A nanobody against a bacterial DUF465 domain protein

The surface we are looking at is a helical face of a bacterial DUF465 domain-containing protein, where acidic and basic side chains flank a patch of valine and leucine. A nanobody covers it, mainly with its CDR2 loop.

The target: MSETGHDLHSLFPGQGPALHALKLQDAHFRTLAEQHHDVTLEIQRIEDGLVAASDQRVEALKKQRLQLLDEVAALVAAHEAA

The starting nanobody: QVQLVESGGGLVQPGGSLRLSCAASGSISRFFRTGWYRQAPGEQRESVASMLGSWLPDYADSVKGRFTISRDNAKNTVALQMNSLKPEDTAVYYCHAEDTSRSSPTDYWGQGTQVTVSS

Predicted complex (target, then binder):
């Protein structure tokens, strides 16, 4: 569950149809989306105090989340250009 | 729930290798963070290696480059390959799994397996 606006639909406003199409058609997109969800949930749990983690660990997770988001953005842009 | 059983511990010389394995008796989904902790006598239990889902590993600085965590979701196992072992690695090693779902953060621990690195 996204509580901070870090889910993909919140991060790509107005691009819901592209995200839906990619979910159905692109296995690589589905992998990236699952990985982004995994990292987002872990960050949320650490920030909610449910999982202990160092500041260094949280920073690494946030960098990973940004890298995944950049890859998703590239797929969305490519989909819309086609 | 989930029960965890470690294997593969033992006595090894410095520079040697061991492979620890952890078998889970219940389903471990991609939403579990799994890993290995260790505790030497008189020390606090410390994280050695963990894996978020089935894809993102994290290692303690003291073991980076020497230890490799892997997870086999089909066999419901987590493994720790330990190379270039040092006397400082001597400890009881525990398998750990934590359900990362938002509704119930539950930790599961194995009974531990002894690793002794000594000449």
């Amino acid at each position: 569950m996204s509580e901070t606006g870090h889910d993909l639909h919140s991060l790509f406003p107005g691009q819901g149809p592209a995200l839906h199409a990619l979910k159905l058609q692109d296995a690589h997109f589905r992998t990236l989306a699952e990985q982004h969800h995994d990292v987002t949930l872990e960050i949320q749990r650490i920030e909610d105090g449910l999982v202990a983690a160092s500041d260094q660990r949280v920073e690494a997770l946030k960098k990973q989340r940004l890298q995944l988001l950049d890859e998703v953005a590239a797929l969305v842009a490519a989909h819309e250009a086609a | 729930q989930v029960q965890l059983v470690e294997s593969g511990g033992g006595l090894v010389q410095p520079g040697g290798s061991l492979r620890l394995s952890c078998a889970a008796s219940g389903s471990i989904s991609r939403f579990f963070r799994t890993g290995w902790y260790r505790q030497a006598p008189g020390e606090q239990r410390e994280s050695v290696a963990s894996m978020l889902g089935s894809w993102l590993p994290d290692y303690a600085d003291s073991v980076k480059g020497r230890f490799t965590i892997s997870r086999d979701n089909a066999k419901n196992t987590v493994a720790l390959q330990m190379n270039s072992l040092k006397p400082e690695d001597t400890a009881v090693y525990y398998c750990h799994a934590e359900d990362t779902s938002r509704s119930s953060p539950t930790d599961y621990w194995g009974q531990g397996t002894q690793v002794t690195v000594s000449s």

Every structure and every effect on binding here comes from computation, not from experiment. Numbering is sequential along each chain, rather than by an antibody scheme. At the outset, the nanobody's L52 rests against the target's D38, V39 and E42, its W55 and L56 meet the target's Q64, and its R33 and D58 form salt bridges with the target's E42 and R57, respectively. All replacements are in the nanobody, and each mutant is compared with the parent sequence, the best design so far.

Mutant 1. We begin in CDR3 with E98R and S101R. E98 only grazes the target's V51, and S101 has no lasting contact. The pair comes out behind in the prediction, and we keep the parent sequence. The mutant cannot be placed reliably on the target. Added positive charge may be unwelcome near the target's arginines, but we cannot separate the two replacements.

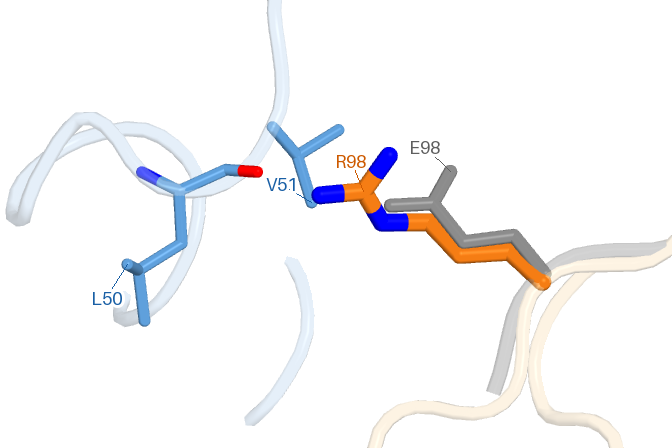
E98R, overlaid on the parent's pose near the target's L50 and V51, with the old side chain gray, the new one orange and target residues blue. Throughout, dashed lines are the polar contacts of just the one model drawn; the text follows the consensus of the predictions, so the two can differ.

Mutant 2. R30Y replaces a CDR1 arginine that has no regular partner on the target. This is expected to hurt, so R30 stays. No dependable binding arrangement emerges, and the contacts do not tell us why.

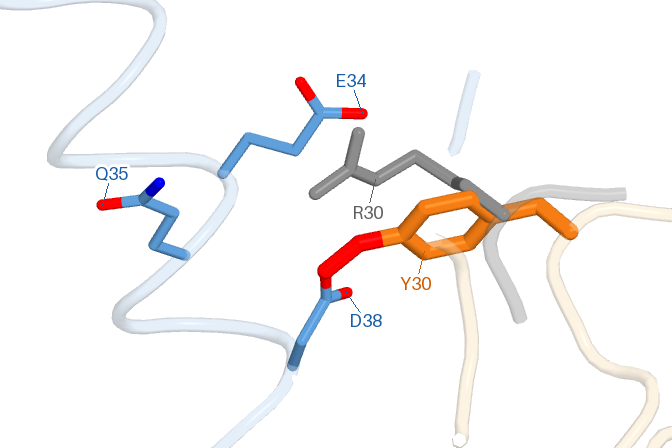
R30Y beside the target's E34, Q35 and D38.

Mutant 3. Now take F32H in CDR1 with R102Y in CDR3. Neither original residue holds on to the target. The mutant is a better predicted binder and becomes the parent sequence. H32 nestles against the target's D38, L41 and E42, hydrogen bonding to E42. Y102 lies along the target's L41, Q44, R45 and L50, with a backbone hydrogen bond to R45 and another hydrogen bond to D48. Both rings combine a flat packing face with a polar group, which plausibly suits this mixed surface, though either could account for the gain.

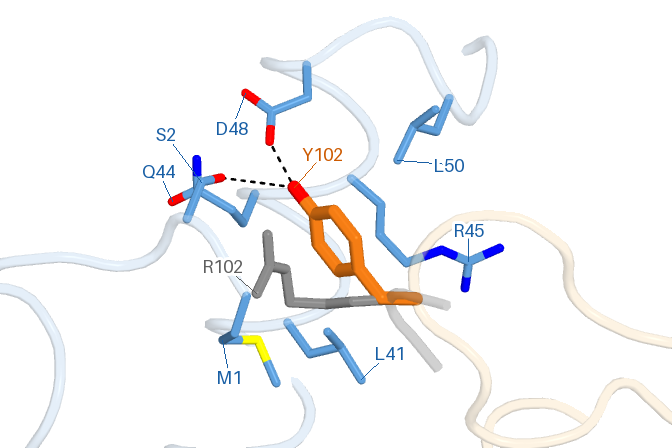
R102Y with the target's M1, S2, L41, Q44, R45, D48 and L50.

Mutant 4. Next come E98K and Y102D. In the parent sequence, E98 now forms a salt bridge with the target's R45, and Y102 makes the contacts we just saw. The combination is computed to be unfavorable and is dropped. Neither new residue stays in touch with the target. Lysine cannot pair with arginine, and aspartate lacks tyrosine's broad ring, so both losses may contribute.

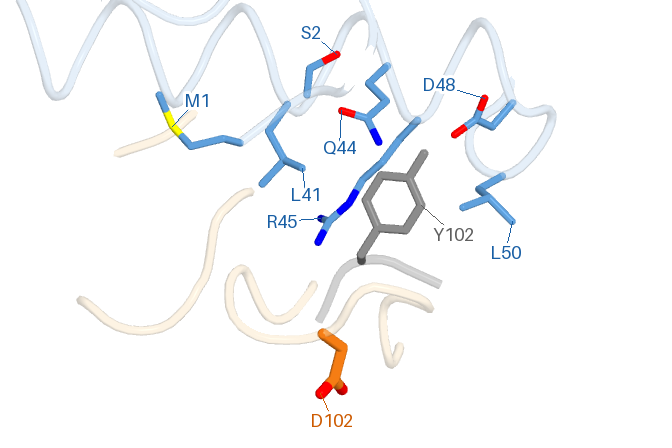
Y102D with the target's M1, S2, L41, Q44, R45, D48 and L50.

Mutant 5. Here we have W55H with S101E. W55 spans the target's Q35, V39, Q64 and L68 and hydrogen bonds to D38, while S101 just brushes R45. The mutant falls far behind in the prediction, leaving the parent sequence unchanged. Its position on the target is uncertain. Histidine is probably too small and polar to cover tryptophan's patch, although S101E could share the blame.

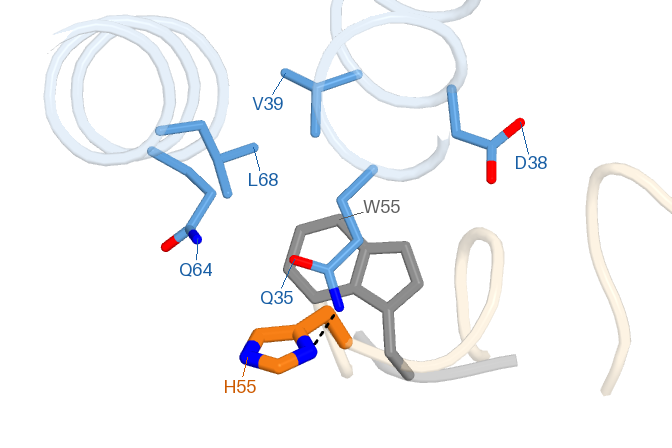
W55H among the target's Q35, D38, V39, Q64 and L68.

Mutant 6. T100V exchanges a hydroxyl for a methyl group on a residue that skims the target's L41. This is expected to help, and we carry it forward. V100 leans on the target's R45, while Y102 stops packing against L41, Q44 and R45. Remember that arginine has a hydrocarbon stem beneath its charge. Valine may suit that stem, though the loop's contacts shift too.

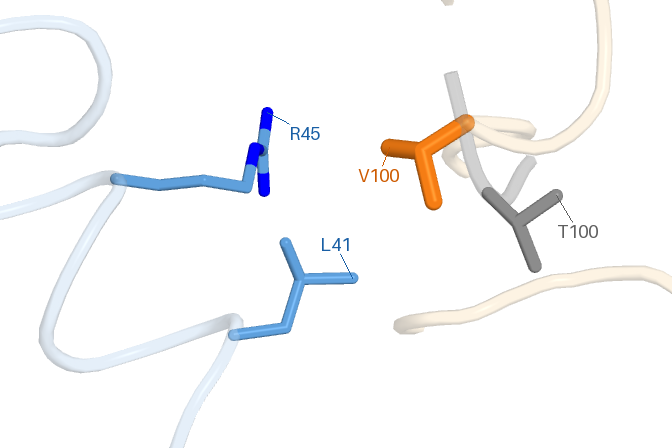
T100V next to the target's L41 and R45.

Mutant 7. Consider R33Y. R33 pairs with the target's E42 but also sits near the like charge of R45. The result is a much poorer predicted binder, so we retain the arginine. Y33 does engage the target, packing against E42 and hydrogen bonding to E42 and R57. These neutral contacts may be a poor substitute for a positive charge near an acidic patch.

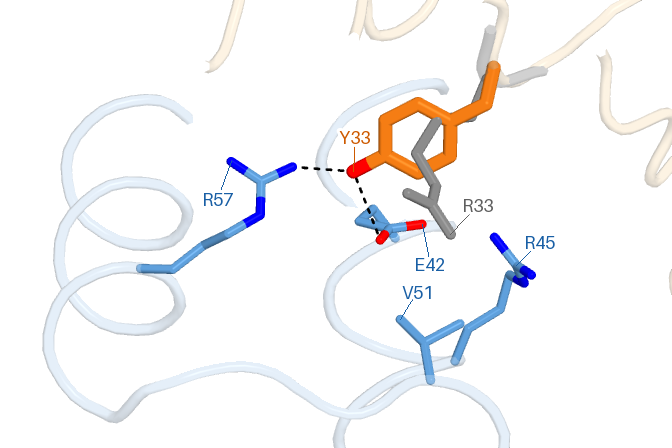
R33Y with the target's E42, R45, V51 and R57.

Mutant 8. This one combines D58E and D99L. D58 rests against the target's R57 in a salt bridge, and D99 has no persistent contact. Together they are computed to be unfavorable, and we set them aside. E58 preserves the interactions with R57, L99 finds no partner, and the nanobody's L56 picks up packing against the target's Q64. Nothing in those contacts explains the decline.

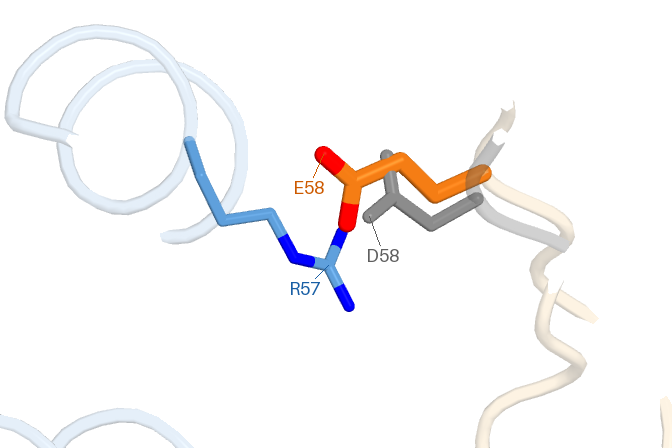
D58E facing the target's R57.

Mutant 9. In CDR2, we have L52F and G53A. L52 sits against the target's D38, V39 and E42, and G53 lightly touches D38. The pair is expected to hurt badly and is not kept. The mutant has no convincing placement. Both replacements add bulk where the loop approaches the helix, so crowding is a reasonable guess.

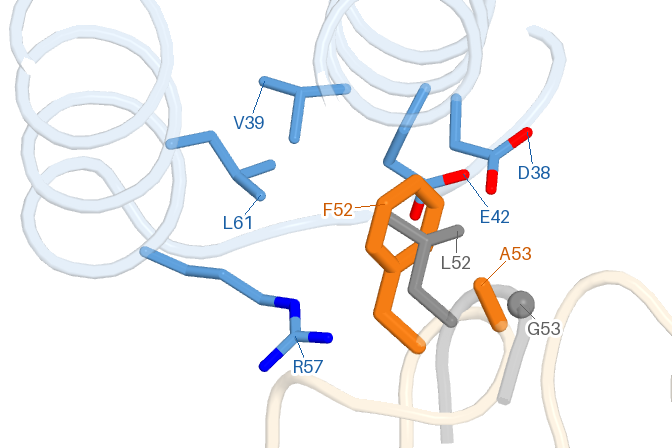
L52F and G53A with the target's D38, V39, E42, R57 and L61.

Mutant 10. L52Q and E98D alter the leucine over the target's V39 and the glutamate paired with its R45. This mutant comes out far behind in the prediction, and the parent sequence stands. How it would sit on the target is unresolved. Glutamine puts a polar amide at a packing site, and the shorter aspartate may struggle to reach R45; either might matter.

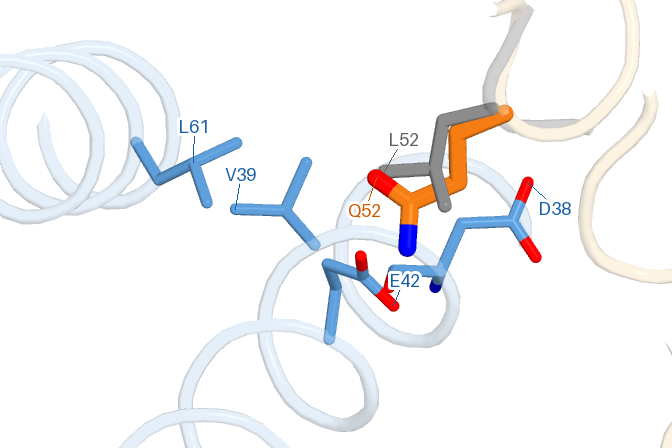
L52Q, overlaid on the parent's pose, with the target's D38, V39, E42 and L61.

Mutant 11. Y102G removes the tyrosine side chain, which by now has no sustained contact with the target. Predicted binding is essentially unchanged, and Y102 remains. Glycine makes no contact either. Whatever the ring offered earlier, it appears dispensable in this parent sequence.

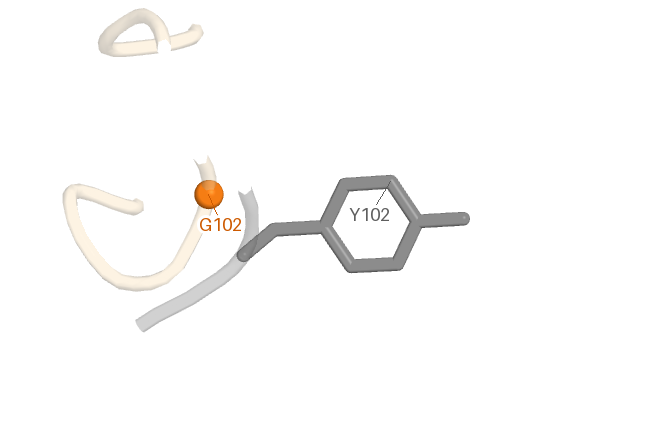
Y102G, with no target residue near enough to be drawn.

Mutant 12. P105S replaces a CDR3 proline that does not engage the target. The two designs come out about level in the prediction, so we keep proline. S105 makes only glancing contact with the target's R45, presumably too little to matter.

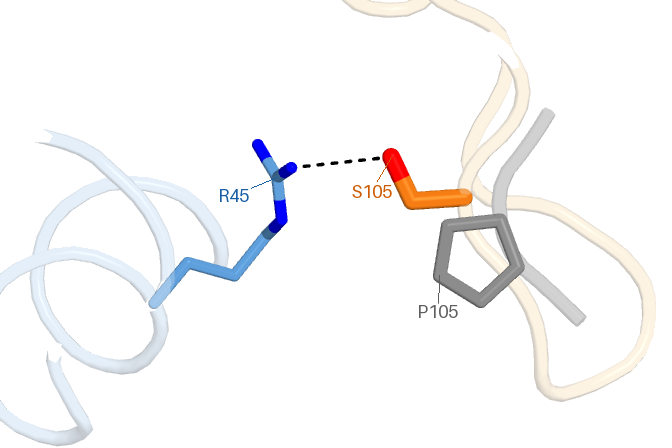
P105S near the target's R45.

Mutant 13. Now P57K accompanies D58E. The nanobody's P57 has no steady partner, while D58 packs and pairs with the target's R57. The mutant comes out ahead in the prediction and is our new parent sequence. K57 stays clear of the target, and E58 keeps the salt bridge without the packing. Meanwhile, the nanobody's R33 loses its bridge to E42 and trades proximity to the target's R45 for proximity to R57. These contacts offer no obvious explanation. Removing proline might let the backbone adjust, but neither replacement is tested alone.

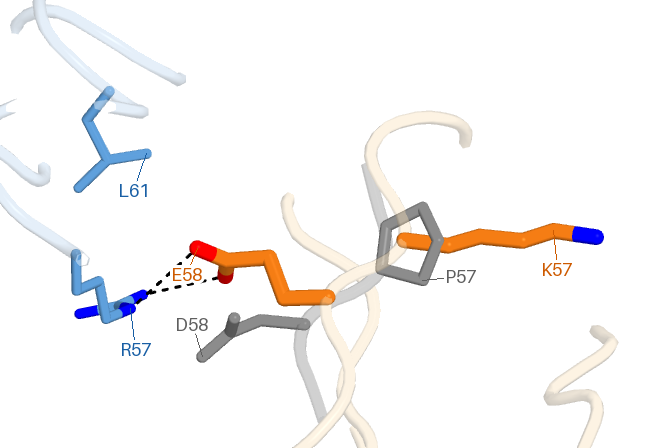
D58E and P57K with the target's R57 and L61.

Mutant 14. L52V, on its own, shortens the side chain lying on the target's D38, V39 and E42. It is computed to be strongly unfavorable, so leucine stays. V52 still touches D38 and E42 but no longer reaches V39. The nanobody's R33 even regains its bridge to E42, which does not make up the difference. The likely lesson is that this site needs leucine's particular reach and shape.

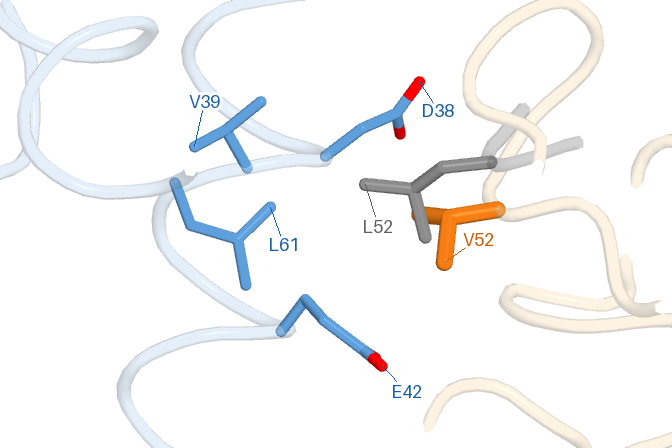
L52V with the target's D38, V39, E42 and L61.

Mutant 15. L52P and E58Y replace that same packing leucine and the glutamate bridging to the target's R57. We get a far poorer predicted binder and keep neither replacement. No trustworthy complex is obtained. Proline could distort the loop and leave V39 uncovered, while tyrosine has no negative charge to offer R57.

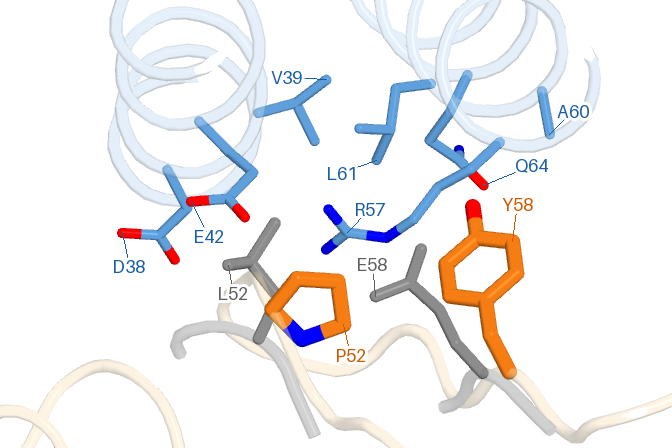
E58Y and L52P, overlaid on the parent's pose, with the target's D38, V39, E42, R57, A60, L61 and Q64.

Mutant 16. L52M comes with V100L. L52 covers the target's D38, V39 and E42, and V100 rests on R45. These replacements are expected to hurt severely, and the parent sequence is retained. Again the mutant lacks a well-defined placement. Both new residues are hydrophobic, so shape may be the problem, at either position or at both.

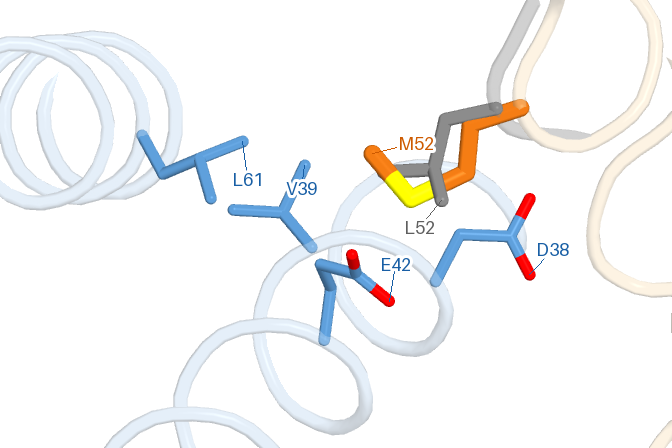
L52M with the target's D38, V39, E42 and L61.

The best design overall is mutant 13, carrying F32H, P57K, D58E, T100V and R102Y. It is a far better predicted binder than the starting nanobody, although its modelled interface is only moderately confident.

Its sequence: QVQLVESGGGLVQPGGSLRLSCAASGSISRFHRTGWYRQAPGEQRESVASMLGSWLKEYADSVKGRFTISRDNAKNTVALQMNSLKPEDTAVYYCHAEDVSYSSPTDYWGQGTQVTVSS

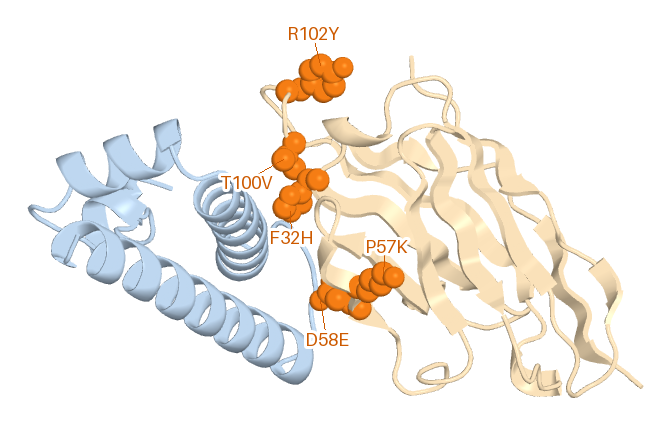
The final complex, with the target pale blue, the nanobody pale orange and side chains that differ from the start as orange spheres.

So what does this target want? The predictions favor a closely fitting hydrophobic center: leucine at nanobody position 52 over the target's V39, and tryptophan at 55 stretching to Q64 and L68. Around that center, they favor histidine at 32 hydrogen bonding to the target's E42, valine at 100 against R45, and acidic residues at 58 and 98 facing R57 and R45, respectively. Arginine is preferred to tyrosine at 30 and 33, although the final contacts do not show why. Positions 102 and 105 look tolerant in the later designs.

The predictions argue against reshaping L52, shrinking W55 or removing the negative charges opposite the target's arginines. Of those three cautions, only the one about L52 has a single replacement behind it; the others are inferred from paired changes.